# Engineering a nanobody against a DUF5615 domain-containing protein

The nanobody covered a largely helical surface of a DUF5615 domain-containing protein from Nostocales, where leucine and valine side chains lay among charged residues. All structures and binding effects described here were predicted by computation, and none was measured experimentally.

Target sequence: MNNLRFLADVHISPLTVAALKLKGYDILQSTDLLPNTAADVDILGLARVEGRIIITQDLNFLMLITMNLI

Starting nanobody: QVQLQESGGGLVQSGGSLRLSCAASRNISSLIGVGWYRQAPGNQRELVASITRNGFLYYVDSVKGRFTISRDIAENTVYLQMNSLNPEDTAVYYCKGILRVGPFTYTYWGKGTQVTVSS

Computed backbone of the complex, before any changes:
Amino acid sequence: MNNLRFLADVHISPLTVAALKLKGYDILQSTDLLPNTAADVDILGLARVEGRIIITQDLNFLMLITMNLI
Amino acid sequence: QVQLQESGGGLVQSGGSLRLSCAASRNISSLIGVGWYRQAPGNQRELVASITRNGFLYYVDSVKGRFTISRDIAENTVYLQMNSLNPEDTAVYYCKGILRVGPFTYTYWGKGTQVTVSS
């Protein structure tokens, strides 16, 4: 399902976001539109309005993406 | 390429108002978001307010209730209405636009407009 749209939270490295973009994921870095100190409510609000699924610093989640399991 | 041009800065007394404009060289509905930033001497540039294409709004706490970000698609312009100004709002204000082309995200900055609030 390559039409899913993502929002990387403030803790996801810009290098990780760039790598995911190059693999064809539609991912937006939250710090493009919010400060790096943004509260969770602002990040959730941005994700909801923009129709994006939040990506967090869950190492198991990131490992699964790298192994092409998600 | 996107060109952004700010205007509307100036000198104002404490408690006064100014409206900043950010005119864009392309249709602002093609930008995924536009933000207003400010930088006082000796400080880092900080986000003040942002608006996204789908209408998400963000304001830093120090300006909530006093500043309003808005856009006029027909005029291709984003505004920052600044009310109840105080000397701590003194800064150069910058407009930032974000364009998405395929997997690439491009960031564009205007040249800035000075806002000075006297006591």
């Amino acid at each position: 399902m390559n039409n899913l749209r993502f929002l990387a939270d403030v803790h996801i490295s810009p290098l990780t976001v760039a790598a995911l973009k190059l693999k064809g994921y539609d991912i937006l870095q939250s710090t493009d539109l919010l400060p790096n100190t943004a509260a969770d409510v602002d990040i959730l609000g941005l994700a909801r309005v923009e129709g994006r699924i939040i990506i967090t610093q869950d190492l198991n989640f990131l490992m699964l993406i790298t192994m092409n399991l998600i | 390429q996107v060109q952004l041009q700010e205007s509307g800065g100036g000198l104002v007394q404490s408690g006064g108002s100014l409206r900043l404009s950010c005119a864009a060289s392309r249709n602002i509905s093609s930008l995924i978001g536009v933000g207003w930033y400010r930088q006082a001497p000796g400080n880092q540039r900080e986000l003040v307010a942002s608006i996204t294409r789908n209408g998400f709004l963000y304001y830093v706490d120090s300006v909530k209730g006093r500043f309003t970000i808005s856009r006029d698609i027909a005029e291709n312009t984003v505004y920052l209405q600044m009310n109840s100004l105080n000397p701590e709002d003194t800064a150069v204000y910058y407009c930032k636009g974000i364009l998405r082309v395929g997997p690439f995200t491009y960031t564009y900055w205007g040249k800035g407009t000075q806002v000075t609030v006297s006591s």

Residues are numbered sequentially along each chain, without an antibody scheme. In the binder's CDR2 loop, Phe56 and Tyr58 covered the region around target Leu34 and Leu46, while Thr52 and Asn54 hydrogen-bonded to target Glu50. CDR3 reached target Lys21, Asp26 and Asp32. Each variant was made from, and compared with, the best design so far, called the template.

## Variant 1

The mutations p.Phe56Tyr/p.Tyr58Leu gave a large predicted loss. Both original rings had rested against target Leu34, and binder Phe56 also met target Gly45, Leu46 and Val49. The variant could not be placed reliably, so disturbed aromatic packing was only a possible explanation.

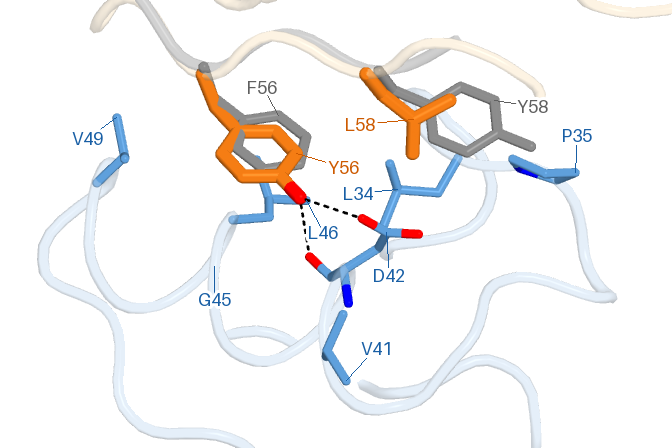
The p.Phe56Tyr/p.Tyr58Leu sites near target Leu34, Pro35 and Leu46, with old side chains gray, new ones orange and target residues blue. Here and below, any dashes link polar atoms that lie close in one sampled model; the description keeps to bonds found in a majority of the models.

## Variant 2

The pair p.Arg53Ser/p.Phe56Tyr was predicted to weaken binding. Binder position 53 only grazed target Glu50 with either side chain. Tyr56 gained a hydrogen bond to the target Asp42 backbone but lost target Leu34, and binder Asn54 lost its backbone hydrogen bond to Glu50. The added polar contact apparently did not compensate.

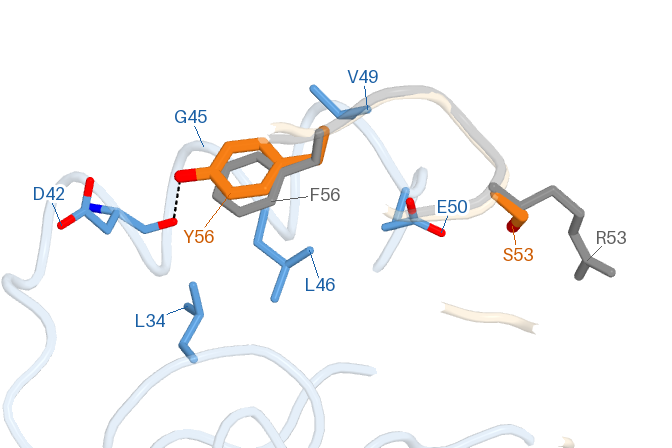
The p.Arg53Ser/p.Phe56Tyr sites with target Leu34, Asp42 and Glu50.

## Variant 3

With p.Asn54Arg/p.Phe104Tyr came a predicted gain, and this variant became the template. Arg54 kept contact with target Val49 and Glu50, exchanging a hydrogen bond to the glutamate's side chain for one to its backbone, despite lying near positively charged target Arg5. In CDR3, Tyr104 brushed target Leu22, whereas phenylalanine had made no steady contact. Neither mutation could be credited separately.

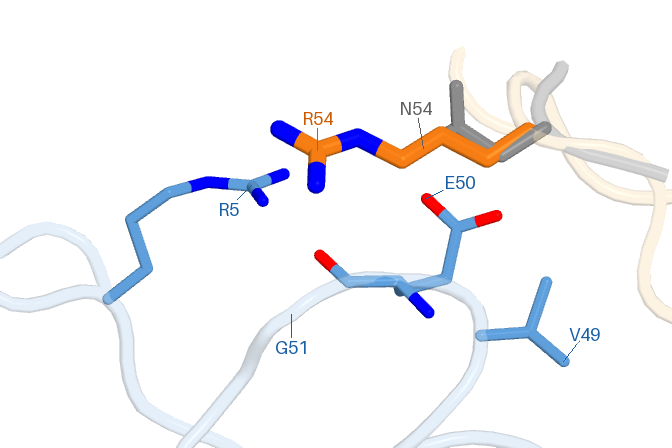
The p.Asn54Arg site beside target Arg5, Val49 and Glu50.

## Variant 4

Introducing p.Arg54Gln/p.Phe56Tyr/p.Pro103Thr produced a predicted loss. Gln54 lacked arginine's hydrogen bond to the target Glu50 backbone. Tyr56 hydrogen-bonded to target Asp42, and Thr103 added target Gly24 to an existing Lys21 contact. New hydrogen bonds need not pay for the removal of water from polar groups, which may have disadvantaged tyrosine here.

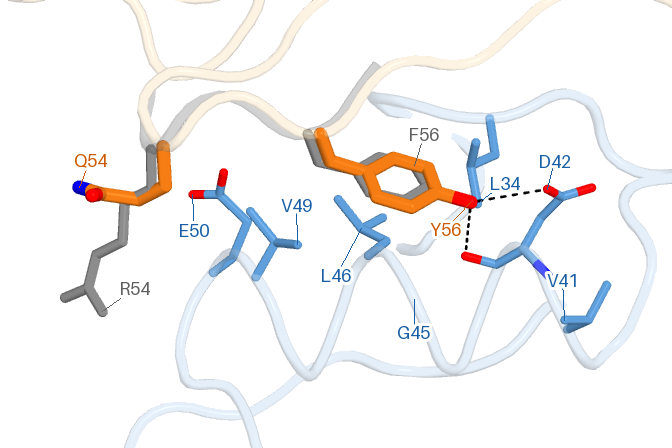
The p.Arg54Gln/p.Phe56Tyr sites facing target Asp42, Val49 and Glu50.

## Variant 5

The combination p.Gly33Asn/p.Arg54Trp was predicted to weaken binding greatly. Gly33 in CDR1 had skimmed target Leu33, while Arg54 had bonded to target Glu50. A rigid indole might reproduce arginine's interactions poorly, but no dependable complex emerged to test that idea.

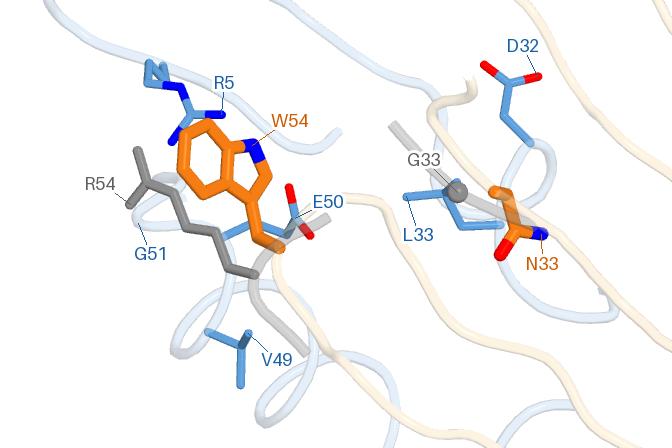
The p.Gly33Asn/p.Arg54Trp sites with target Leu33, Val49 and Glu50.

## Variant 6

For p.Ser50Gly/p.Arg54Glu, the predicted loss was large, and the binding geometry was uncertain. Glycine removed the serine hydroxyl at a position that had hydrogen-bonded to the target Leu33 backbone. Binder Glu54 might have been repelled by target Glu50, even with target Arg5 nearby.

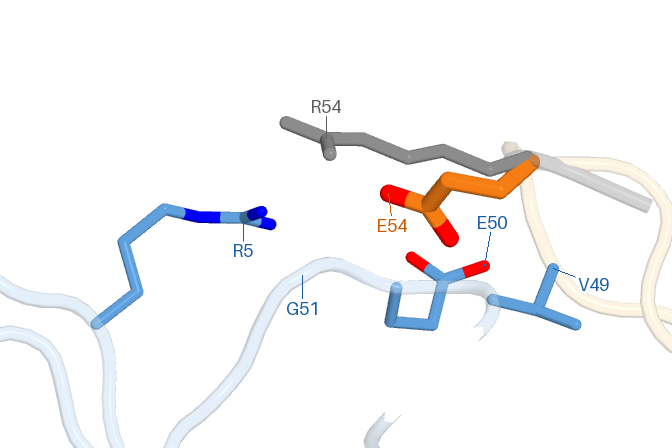
The p.Arg54Glu site, overlaid on the template's pose, near target Arg5 and Glu50.

## Variant 7

The mutations p.Arg53Asp/p.Ile98Lys led to a large predicted loss. Asp53 put a negative charge close to target Glu50. In CDR3, Lys98 formed a salt bridge with target Asp32 but gave up isoleucine's contact with target Leu33, and binder Phe56 lost target Asp42. Repulsion and reduced packing plausibly outweighed the new ion pair.

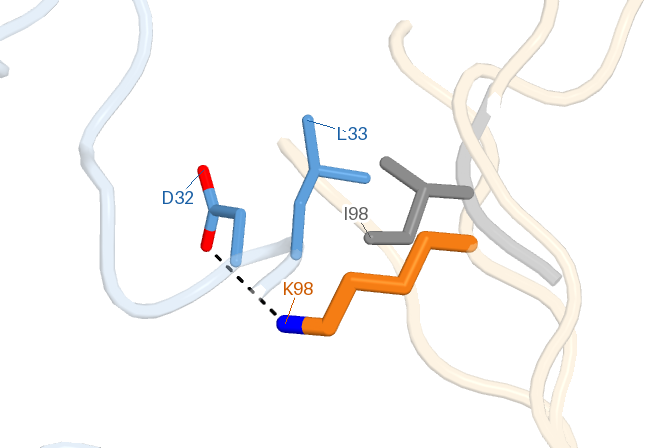
The p.Ile98Lys site beside target Asp32 and Leu33.

## Variant 8

Together, p.Phe56Val/p.Tyr104Gly were predicted to weaken binding sharply, and no reliable arrangement was found. Phe56 had spanned the target helix from Asp42 to Val49, a reach that valine probably could not match. Tyr104 had made little contact, although glycine could have loosened CDR3.

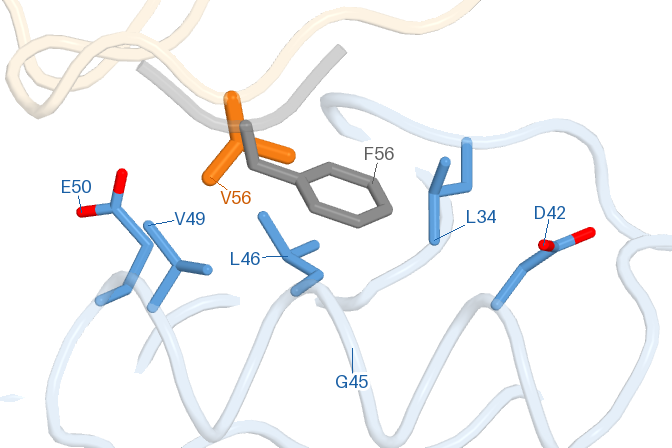
The p.Phe56Val site opposite target Gly45, Leu46 and Val49.

## Variant 9

The triple mutation p.Gly55Tyr/p.Phe56Thr/p.Ile98Asn brought a large predicted loss. It added bulk beside target Val49 and Glu50, removed the ring over target Leu46, and replaced a hydrophobic neighbor of target Leu33 with an amide. Any of these could have contributed, and the new contacts remained unresolved.

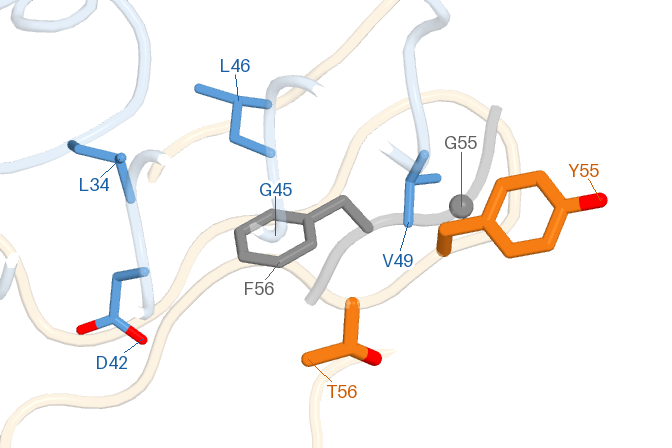
The p.Gly55Tyr/p.Phe56Thr sites, superimposed on the template's pose, with target Leu46 and Val49.

## Variant 10

Combining p.Gly33Ala/p.Ser50Ala/p.Gly55Glu was predicted to weaken binding severely. Both alanines replaced residues near target Leu33, and Glu55 introduced an acid at a position adjoining target Glu50. Repulsion or lost glycine flexibility was conceivable, but the modelled complex was too uncertain to distinguish them.

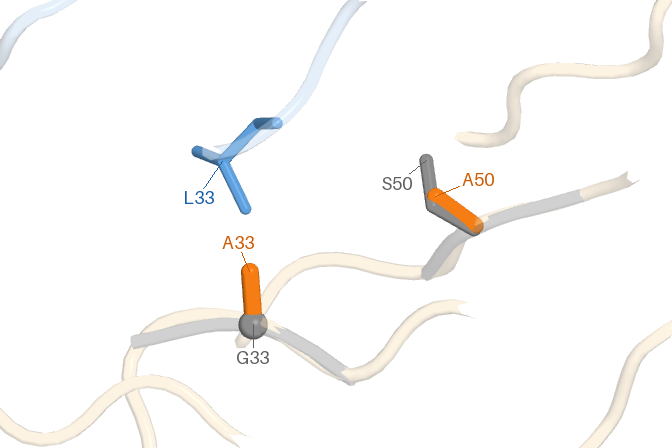
The p.Gly33Ala/p.Ser50Ala sites, laid over the template's pose, beside target Leu33.

## Variant 11

The set p.Ser50Val/p.Arg54Asn/p.Arg100Thr was predicted to strengthen binding, and all three mutations entered the template. Val50 traded a hydrogen bond for nonpolar contact with target Leu33. The restored Asn54 again bonded to the target Glu50 side chain.

Thr100 made no steady contact, surrendering a salt bridge to target Asp26 and a hydrogen bond to the target Ile27 backbone. However, removing both binder arginines also ended close approaches to the positive charges of target Arg5, Lys21 and Arg52. That relief and the valine contact may have outweighed the lost bonds.

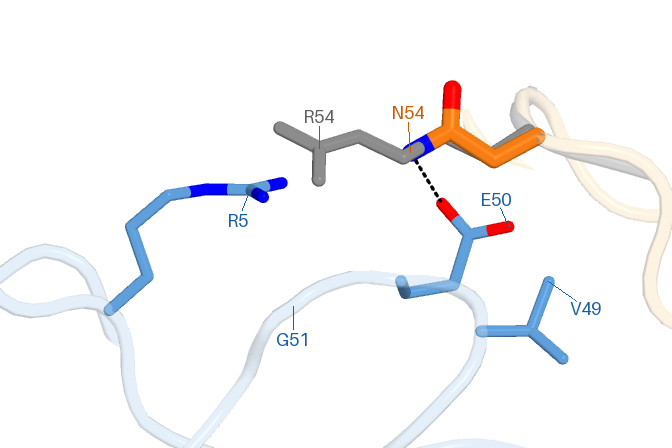
The p.Arg54Asn site with target Arg5, Val49 and Glu50.

## Variant 12

From p.Val50Tyr/p.Asn54Leu came a large predicted loss. Leu54 kept the backbone hydrogen bond to target Glu50 but lost the side-chain bond and the contact with target Val49. Tyr50 still met target Leu33, whereas binder Thr52 and Ile98 no longer did, suggesting that the larger ring might have displaced its neighbors.

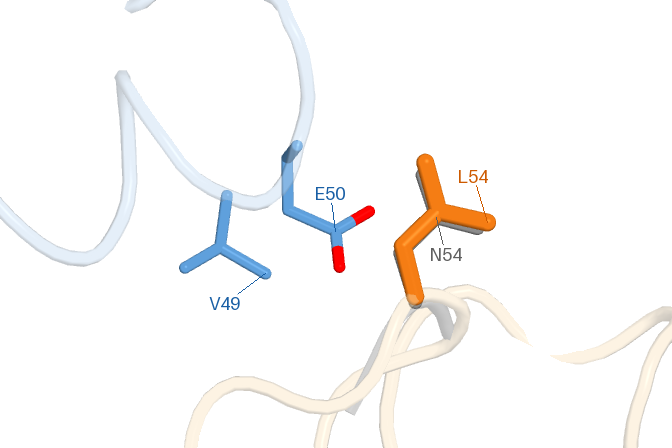
The p.Asn54Leu site next to target Val49 and Glu50.

## Variant 13

The pair p.Thr52Leu/p.Asn54Gly was predicted to weaken binding greatly, leaving no trustworthy placement. Thr52 had contacted target Leu33 and Leu46, and both original side chains had hydrogen-bonded to target Glu50. Neither replacement offered a side-chain donor, which probably left that carboxylate poorly satisfied.

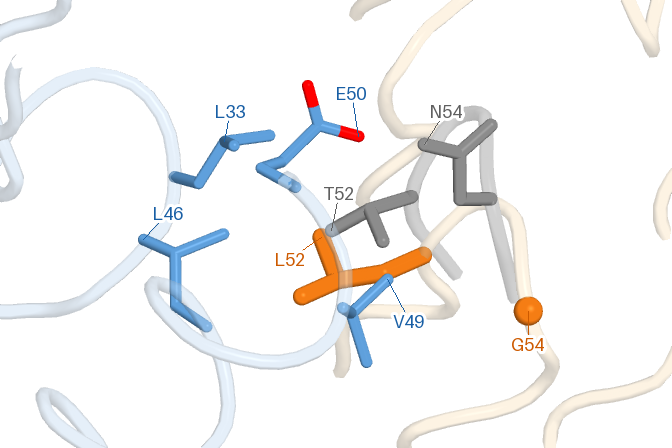
The p.Thr52Leu/p.Asn54Gly sites among target Leu33, Leu46 and Glu50.

## Variant 14

Introducing p.Gly33Lys/p.Asn54Arg yielded a predicted gain, and both mutations were carried into the template. Where glycine had made only marginal contact, Lys33 lay against target Asp32 and Leu33 and hydrogen-bonded to the Leu33 backbone. Its long hydrocarbon stem and terminal amine seemed suited to this mixed surface.

Arg54 recovered its bond to the target Glu50 backbone, and binder Tyr58 gained target Ala38. Meanwhile, binder Thr52 lost target Leu33, and Ile98 lost both Asp32 and Leu33. Lysine appeared to take over that patch, although its contribution was not isolated.

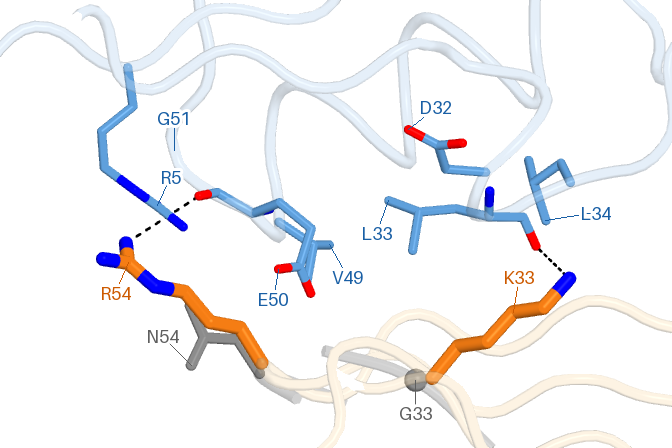
The p.Gly33Lys/p.Asn54Arg sites with target Asp32, Leu33 and Glu50.

## Variant 15

With p.Lys33Gln/p.Tyr58Arg, the predicted loss was large. Glutamine shortened the side chain reaching target Asp32 and Leu33, while arginine replaced a ring contacting target Leu34, Pro35, Ala38 and Asp42. Poorer packing was a plausible cause, though the variant's orientation could not be established.

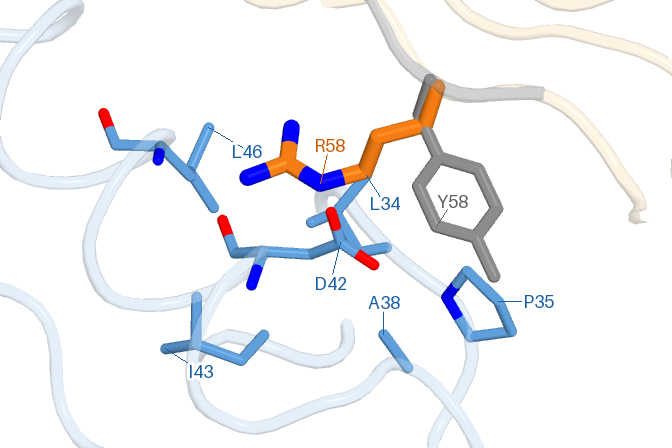
The p.Tyr58Arg site, overlaid on the template's pose, near target Leu34, Pro35 and Asp42.

## Variant 16

The mutations p.Val50Tyr/p.Thr52Arg/p.Thr100Tyr were predicted to weaken binding sharply. All three enlarged side chains, at positions near target Leu33, Glu50 and Leu28, respectively. Arginine could in principle pair with Glu50, but may not have fitted threonine's space. Without a credible complex, crowding remained an inference.

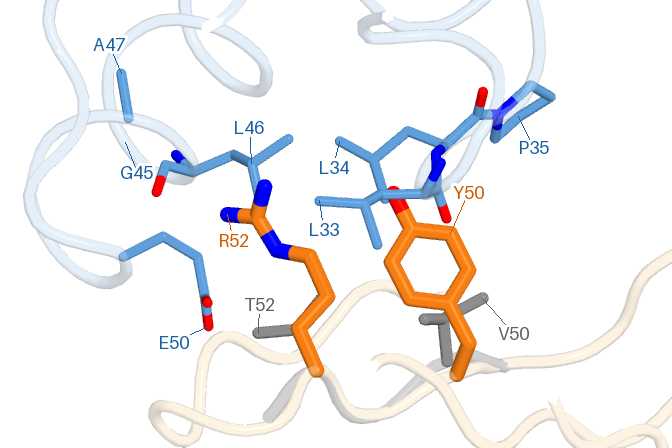
The p.Val50Tyr/p.Thr52Arg sites, superimposed on the template's pose, with target Leu33, Leu46 and Glu50.

## Variant 17

The combination p.Phe56Trp/p.Pro103Gln resulted in a large predicted loss. Phe56 had fitted against target Leu34 and the helix bearing Leu46, while Pro103 had contacted target Leu22. Tryptophan may have been too bulky, or glutamine may have relaxed CDR3, but no well-defined binding mode was available to decide.

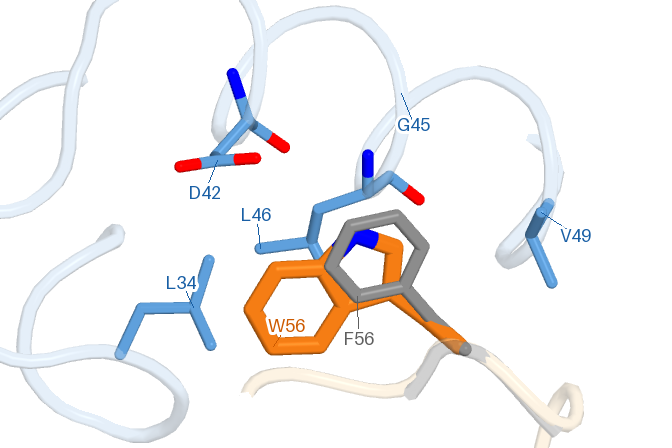
The p.Phe56Trp site, laid over the template's pose, facing target Leu34, Leu46 and Val49.

## The resulting design

Variant 14 was the best overall, with a confidently modelled interface and a large predicted gain over the starting nanobody. It carried p.Gly33Lys/p.Ser50Val/p.Asn54Arg/p.Arg100Thr/p.Phe104Tyr.

Final nanobody: QVQLQESGGGLVQSGGSLRLSCAASRNISSLIKVGWYRQAPGNQRELVAVITRRGFLYYVDSVKGRFTISRDIAENTVYLQMNSLNPEDTAVYYCKGILTVGPYTYTYWGKGTQVTVSS

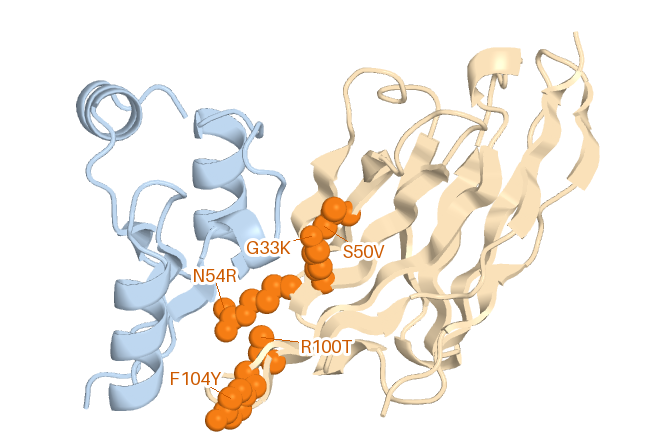
The whole final complex, with the target pale blue, the binder pale orange and side chains differing from the start shown as orange spheres.

## What the predictions favored

The predictions favored an interface centered on CDR2. Binder Phe56 and Tyr58 supplied aromatic surfaces for target Leu34, Pro35 and the adjacent helix. Target Glu50 was best served by small, hydrogen-bonding Thr52 and a donor at binder position 54, where both asparagine and arginine appeared in predicted gains. Near target Asp32 and Leu33, the preferred binder combined long Lys33 with compact Val50. Binder Ile32, Leu47 and Pro103 added nonpolar contacts, while the salt bridge from position 100 was dispensable in the combination tried.

The predictions disfavored variants that replaced binder Thr52, Phe56 or Tyr58, put tyrosine at position 50, or introduced acids at positions 53 to 55 near target Glu50. Because every variant combined mutations, these cautions applied more firmly to the combinations than to any single residue.